An arginine on a strand of the target, Altered inheritance of mitochondria protein 24, mitochondrial, marked the site where a 92-residue minibinder lay, forming hydrogen bonds to the binder's backbone beside a patch of leucine, isoleucine and valine. All structures and effects described here were computed, with variants judged by interface scores and none by experiment.

Target sequence: MEMAGRLPKPDRTNLGAGDLGGLTLVPGLCKFGSDVTIPTDCTINGSSTDTWIFQVTGNLIMAANMRIALIGGAKASNIVWQVAGYVEVEAGAHMEGILLVKTAAHFRTGSSLNGRILAQTAVALQSSTVTQPTQPDLRRILAQTADILV

Starting binder: ETLRERVDRFTDGVEERIVAQVDEEDHERVRAAVAEFRRMLREVVSLPLSPDEAETQAIIAFARFANRLPPSEGGGVYPFPINELMEIARDR

The two are predicted to dock like this:
């Protein structure tokens, strides 16, 4: 992600009327004045340097056993969901990205996230898996570089 | 209180909360991540941005910060005072 001058501008308002199921989401900023639902599988398609920002006024609800698939080189570390309501990821569903959740995030049994959750009120994980993105942190990269040069 | 002073107080509070939830060996990593977050937010509040633009820039700064946090059992699950971040960003 980059600062100033290259930061995303609103590209879409109320994409899919808040229903992202079956869509292929391209990079950019999407704003929603409503709830957002993912009732069927959804695809995020872009390069490793592309960013997706989803700003949701309502709740984000992902249906059971559905998946977000990353293709083209898209990275979870470049996907941000800002949710003013709650996040509910139903049983067995797989979510991608960084969740910034104003109230609470609920991950039901068997659900998973490749990403991070920062929430103001609460996070409830019911036998679910949260895996951090593979993007190297700066401290780890510097250590690996030093080992190679030595 | 100026916006810059408010950013500094806010990020000090964020640092305190996250440091309390990680092992001592990760404290310096968290402090460095917070320092960069503070720097980015200071830039956001100094730029002539609309409230919506500033909010978007604050979210980007937040995402970079979140990506730098150390691993945890919850895979990077942390409490975060989102309302205050949004209020600081939108206060023009």
């Amino acid at each position: 992600m980059e600062m100033a001058g290259r930061l995303p501008k609103p590209d879409r308002t109320n994409l899919g009327a808040g229903d992202l199921g079956g869509l292929t989401l391209v990079p950019g900023l999407c704003k929603f004045g409503s709830d957002v639902t993912i009732p069927t599988d959804c695809t995020i398609n872009g390069s490793s340097t592309d960013t997706w920002i989803f700003q949701v006024t309502g709740n984000l609800i992902m249906a059971a056993n559905m998946r977000i698939a990353l293709i083209g080189g898209a990275k979870a570390s470049n996907i941000v969901w800002q949710v003013a309501g709650y996040v509910e990821v139903e049983a067995g569903a797989h979510m991608e990205g960084i969740l910034l959740v104003k109230t609470a995030a609920h991950f039901r049994t068997g659900s998973s996230l490749n990403g991070r959750i920062l929430a103001q009120t609460a996070v409830a994980l019911q036998s679910s898996t949260v895996t951090q993105p593979t993007q190297p942190d700066l401290r780890r990269i510097l250590a690996q570089t030093a080992d190679i040069l030595v | 209180e100026t916006l810059r002073e408010r950013v500094d107080r806010f990020t000090d509070g964020v640092e305190e909360r996250i440091v309390a939830q990680v092992d001592e060996e990760d404290h310096e990593r968290v402090r460095a991540a917070v320092a960069e977050f503070r720097r980015m937010l200071r830039e956001v509040v100094s730029l002539p941005l609309s409230p919506d633009e500033a909010e978007t820039q604050a979210i980007i700064a937040f995402a970079r910060f979140a990506n730098r946090l150390p691993p945890s059992e919850g895979g990077g699950v942390y409490p975060f005072p989102i309302n205050e971040l949004m209020e600081i960003a939108r206060d023009r």

That arginine was the target's R116. The binder's third helix laid I59, I60 and F62 across the target's strands, then led through a loop into a short strand that paired with the backbone of target I117 and A119. Beyond it, the start of the fourth helix met target Q120. Each variant was made from the current lead, initially this starting design.

The replacement R29Y, in the binder's second helix, removed an arginine that lay near the like charges of target R116 and R139. Predicted binding was essentially unchanged, and R29 was retained. The tyrosine made no lasting contact with the target, and any relief of repulsion apparently counted for little.

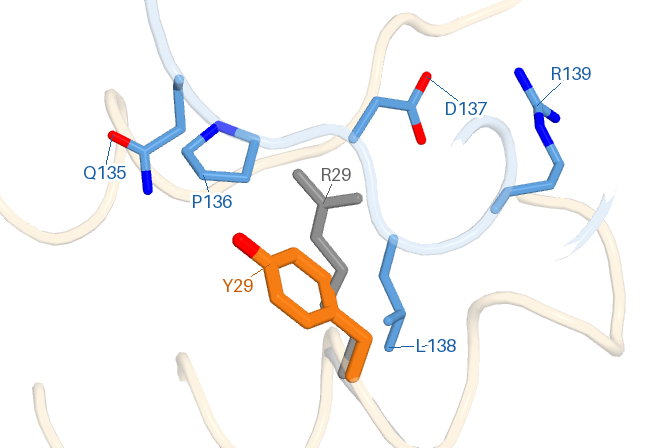
R29Y is shown near target D137, L138 and R139, with the old side chain gray, the new one orange and target residues blue. In every panel, a dashed line is a polar contact in that particular model; a bond that most other predictions lack is treated as absent in the text.

L69Y altered the loop after the third helix, where the leucine's backbone formed a hydrogen bond with target R116. Computed binding went down sharply. Y69 had no steady partner, the binder shifted, and the hydrogen bonds from binder E55 to target Q55 and from the N67 backbone to target R116 were lost, as was F62's contact with target I98. The larger ring probably disturbed the shape of the loop.

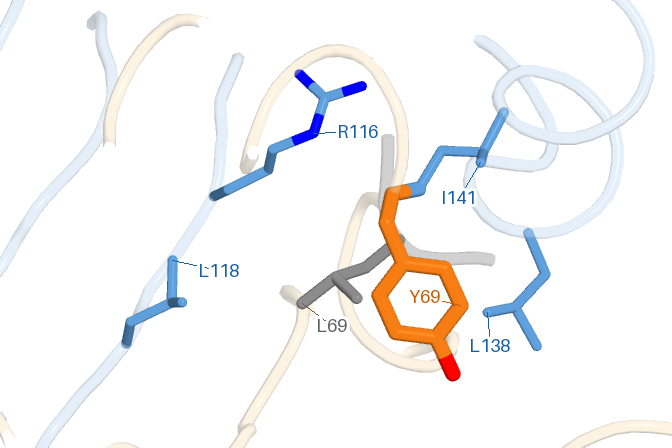
L69Y is shown with target R116, L118, L138 and I141.

L69R put a flexible, positively charged side chain on the same backbone partner of target R116. This variant was far inferior by the score, and L69 stayed. No reliable bound arrangement emerged. Repulsion from R116 may have contributed, but the result with uncharged tyrosine suggested that leucine's own size and shape helped position the backbone.

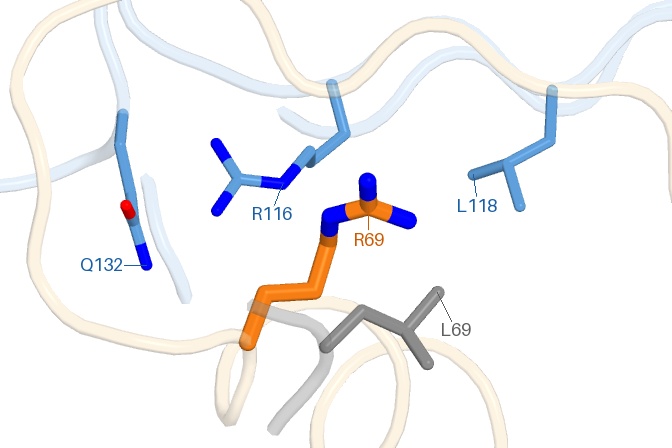
L69R is shown with target R116, L118 and Q132.

R64N+N83G changed two helices at once. In the third, R64 only grazed target M1, E2 and M3; in the fourth, N83 rested against target K102 and Q120 and bonded to Q120 through its backbone. The variant was predicted to bind more tightly and became the current lead. In a shifted pose, N64 brushed target L142 and A143, while G83 kept the backbone hydrogen bond without the side-chain packing. Smaller residues may have let the binder settle better, though neither replacement could be credited separately.

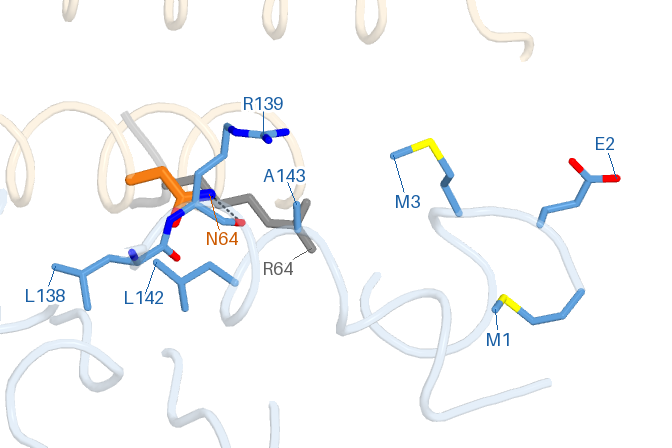
R64N is shown with target M1, E2, M3, L142 and A143.

N64Q lengthened the newly placed amide, which lay at the fringe of target L142 and A143, by one methylene group. Computed binding held level, so asparagine remained. Glutamine found no consistent partner, suggesting that extra reach offered nothing here.

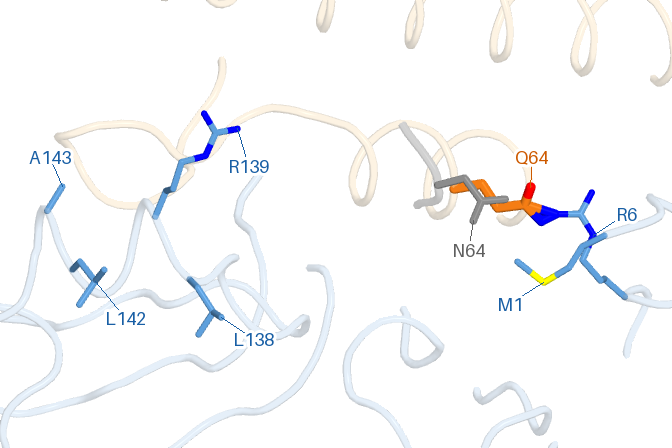
N64Q is shown with target M1, R6, L142 and A143.

In the first helix, V19L enlarged a hydrophobic residue that had no regular contact with the target. The variant scored about the same as the current lead and was set aside. Leucine likewise stayed clear of the interface, which probably explained the indifference.

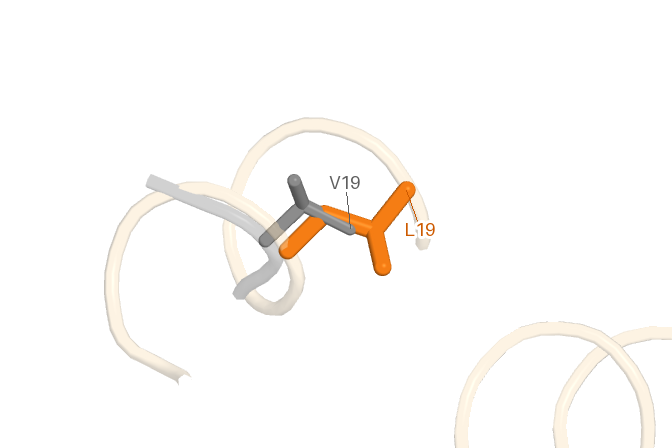
V19L is shown with no target residue close enough to be drawn.

R29H+L69H placed histidines at the second-helix arginine near target R116 and at the loop leucine whose backbone bonded to it. Predicted binding was much weaker, and neither was kept. The binder could not be placed with confidence. The earlier single replacements made loss of L69 the likelier cause, although this pair did not separate the two effects.

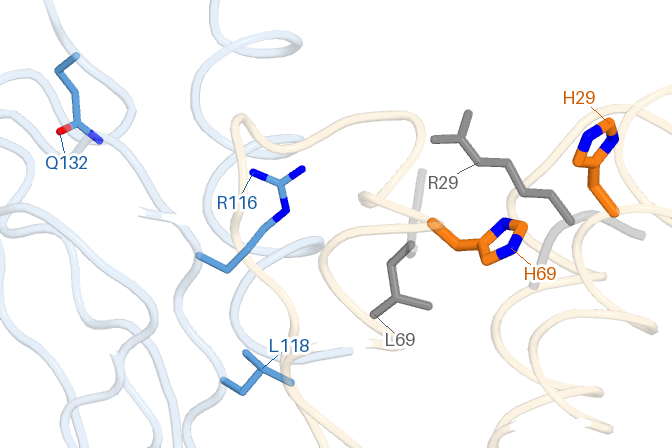
L69H and R29H are shown with target R116, L118 and Q132.

N64Y brought an aromatic ring to the third-helix position that skimmed target L142 and A143. There was no appreciable change in computed binding, and the current lead stood. Tyrosine did pack against target M1, but this contact with the very end of the chain appeared to be worth little.

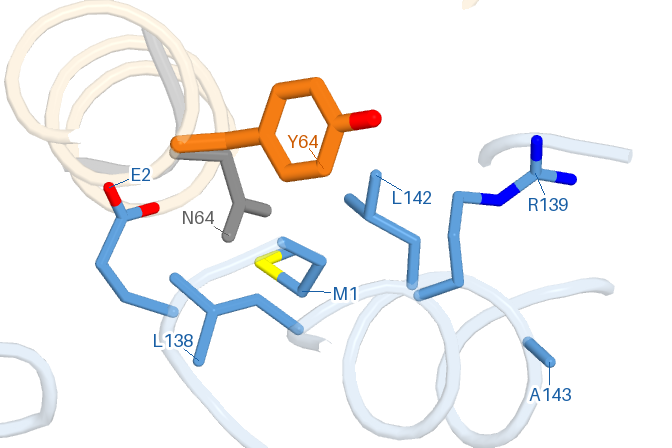
N64Y is shown with target M1, E2, L142 and A143.

At the end of the third helix, R68N removed a positive charge in marginal contact with target D137. The variant was expected to bind about as well as the current lead and was not adopted. Asparagine made no stable contact, so the nearness of the opposite charges had probably contributed little.

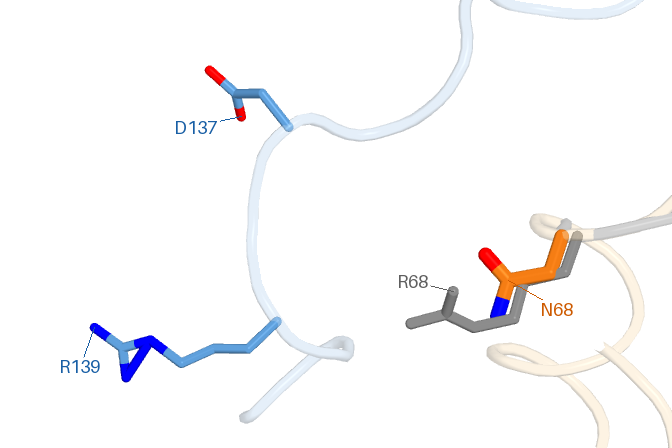
R68N is shown with target D137 and R139.

I59R replaced a branched hydrophobic residue in the middle of the third helix, seated against target Q55, V80 and Q82. Computed binding fell steeply, and isoleucine was retained. The model gave no dependable pose. A long, charged side chain presumably could neither fit the space against V80 nor stay adequately hydrated there.

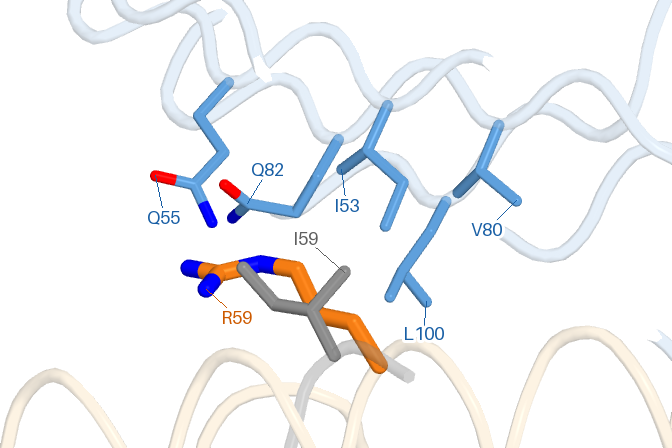
I59R is shown with target I53, Q55, V80, Q82 and L100.

G76N added a side chain just before the binder's strand, where glycine formed a main-chain hydrogen bond with target I117. Predicted binding scarcely moved, and G76 stayed. With the pose shifted, asparagine preserved that bond, lay against target R116 and Q132, and bonded to the backbone of target V130. The cost of desolvating the amide or adjusting the loop may have offset these additions.

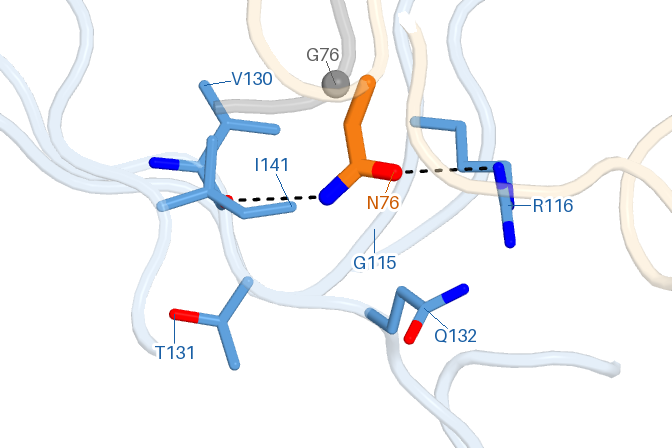
G76N is shown with target R116, V130 and Q132.

N67A removed an amide late in the third helix that sat against target S77 and formed a hydrogen bond to its backbone. The variant was expected to be a far weaker binder and was dropped. Alanine touched target S77 and P136 but could not supply the bond. The binder moved, gaining contacts with target Q135, P136 and I141 while losing the bonds from E55 to target Q55 and from the A66 backbone to target R116. The asparagine had likely held the helix in register.

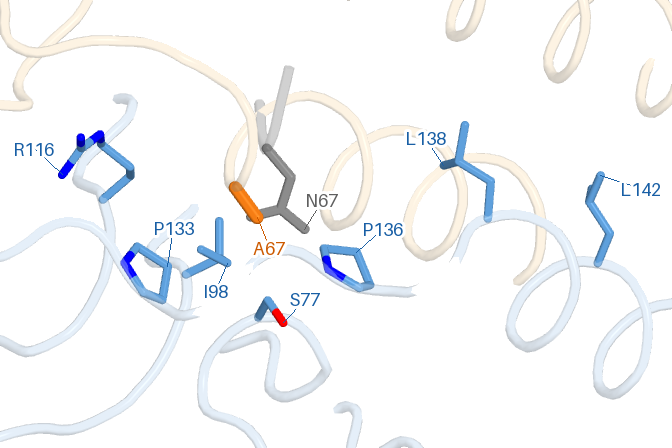
N67A is shown with target S77, R116 and P136.

P81V exchanged the proline just ahead of the fourth helix, which only lightly touched target Q120. This variant was predicted to bind more weakly, so proline remained. Valine made the same faint contact in a shifted pose. The contacts did not explain the loss; proline's restricted backbone may have helped orient its neighbours F80 and I82.

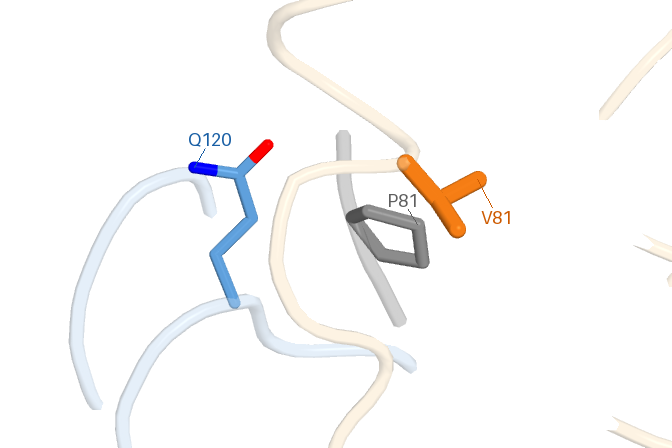
P81V is shown with target Q120.

P71Q replaced another proline, in the loop before the strand and just within reach of target Q132. By the score, the variant was on a par with the current lead, which stayed in place. Glutamine packed more fully against Q132, apparently without net benefit.

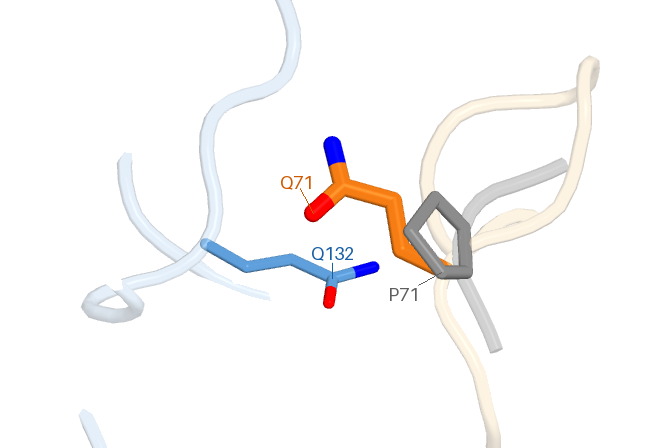
P71Q is shown with target Q132.

Y78F took the hydroxyl from a strand residue that paired with the backbone of target I117 and A119 and leaned on L118. Computed binding was much the same, and tyrosine was kept. Phenylalanine reproduced all these contacts, implying that the ring and main chain did the work.

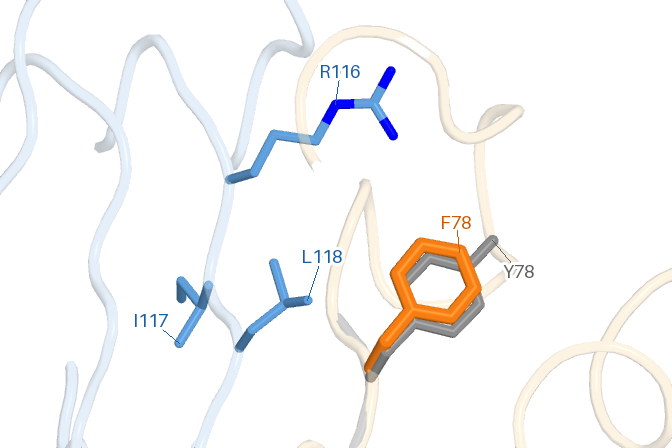
Y78F is shown with target R116, I117 and L118.

G74M gave a flexible hydrophobic side chain to a loop glycine at the edge of target L125. Computed binding went up, and the variant became the current lead. Methionine itself still only brushed L125, but the pose shifted and binder Y78 gained a hydrogen bond to target R116. The benefit may therefore have been indirect, arising from the way the loop and strand were seated.

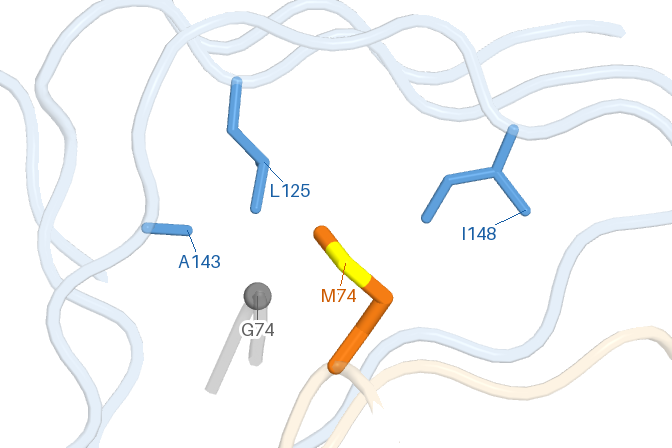
G74M is shown with target L125, A143 and I148.

F62A cut back a third-helix ring that lay on the hydrophobic patch of target I98, L100 and L118. The variant was superior by the score and was carried forward as the current lead. Alanine retained only the contact with L100, which binder F80 no longer touched. The reduced packing did not account for the gain, though the ring may have crowded the space between helix and target.

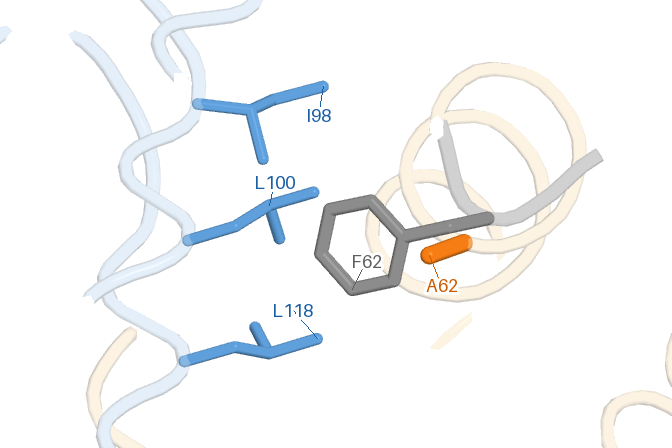
F62A is shown with target I98, L100 and L118.

D52I+A66Y altered opposite ends of the third helix. D52, which had formed a salt bridge with target K31 at the start, now hardly reached it, while A66 lay against target L118 and bonded to R116 through its backbone. Predicted binding was far weaker, and both replacements were discarded. I52 grazed target L29 and Y66 kept alanine's contacts, but the binder shifted. It gained contacts with target Q132, Q135 and L138, while E55 and T56 lost their bonds to target Q55 and T56 left target L29. The bulky tyrosine may have levered the helix aside, but its effect was not isolated from that of D52I.

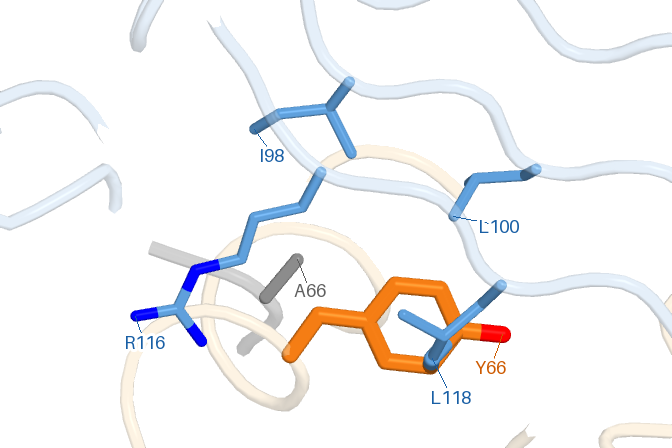
A66Y is shown with target I98, L100, R116 and L118.

The best design overall carried F62A+R64N+G74M+N83G. It had a confidently modelled interface and was predicted to bind far more tightly than the starting design.

Final binder: ETLRERVDRFTDGVEERIVAQVDEEDHERVRAAVAEFRRMLREVVSLPLSPDEAETQAIIAAANFANRLPPSEMGGVYPFPIGELMEIARDR

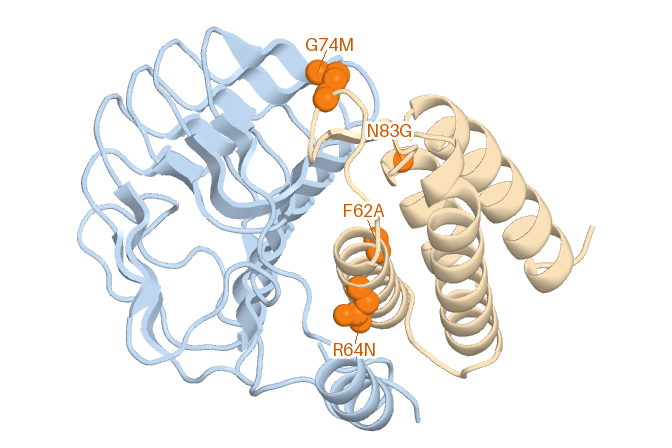
The whole final complex is shown with the target pale blue, the binder pale orange and the side chains that differ from the start as orange spheres.

The predictions favored a binder that engaged this target largely through its main chain. Binder A66, N67 and L69 presented their backbone to target R116; G76, Y78 and F80 paired with the target segment from I117 to Q120; and I82 and G83 added backbone bonds to Q120. Hydrophobic side chains flanked these bonds, with V77 on target I117 and V123, Y78 and F80 on L118, and I82 on L100. Leucine at 69 and proline at 81 were preferred, probably for shaping the backbone, whereas either tyrosine or phenylalanine served at 78.

Along the third helix, the favored design had polar E55 and T56 bonded to target Q55, a branched hydrophobic I59 against target V80, a small residue at 62, and an amide at 67 to reach the backbone of target S77. Methionine was preferred to glycine at loop position 74, and N64 and G83 were favored as a pair. The replacements tried at 19, 29, 68, 71 and 76, and further ones at 64, made little difference on their own, even when they added contacts. The predictions weighed against arginine at 59, loss of the amide at 67, aromatic or charged residues at 69, valine at 81, and the combination of isoleucine at 52 with tyrosine at 66.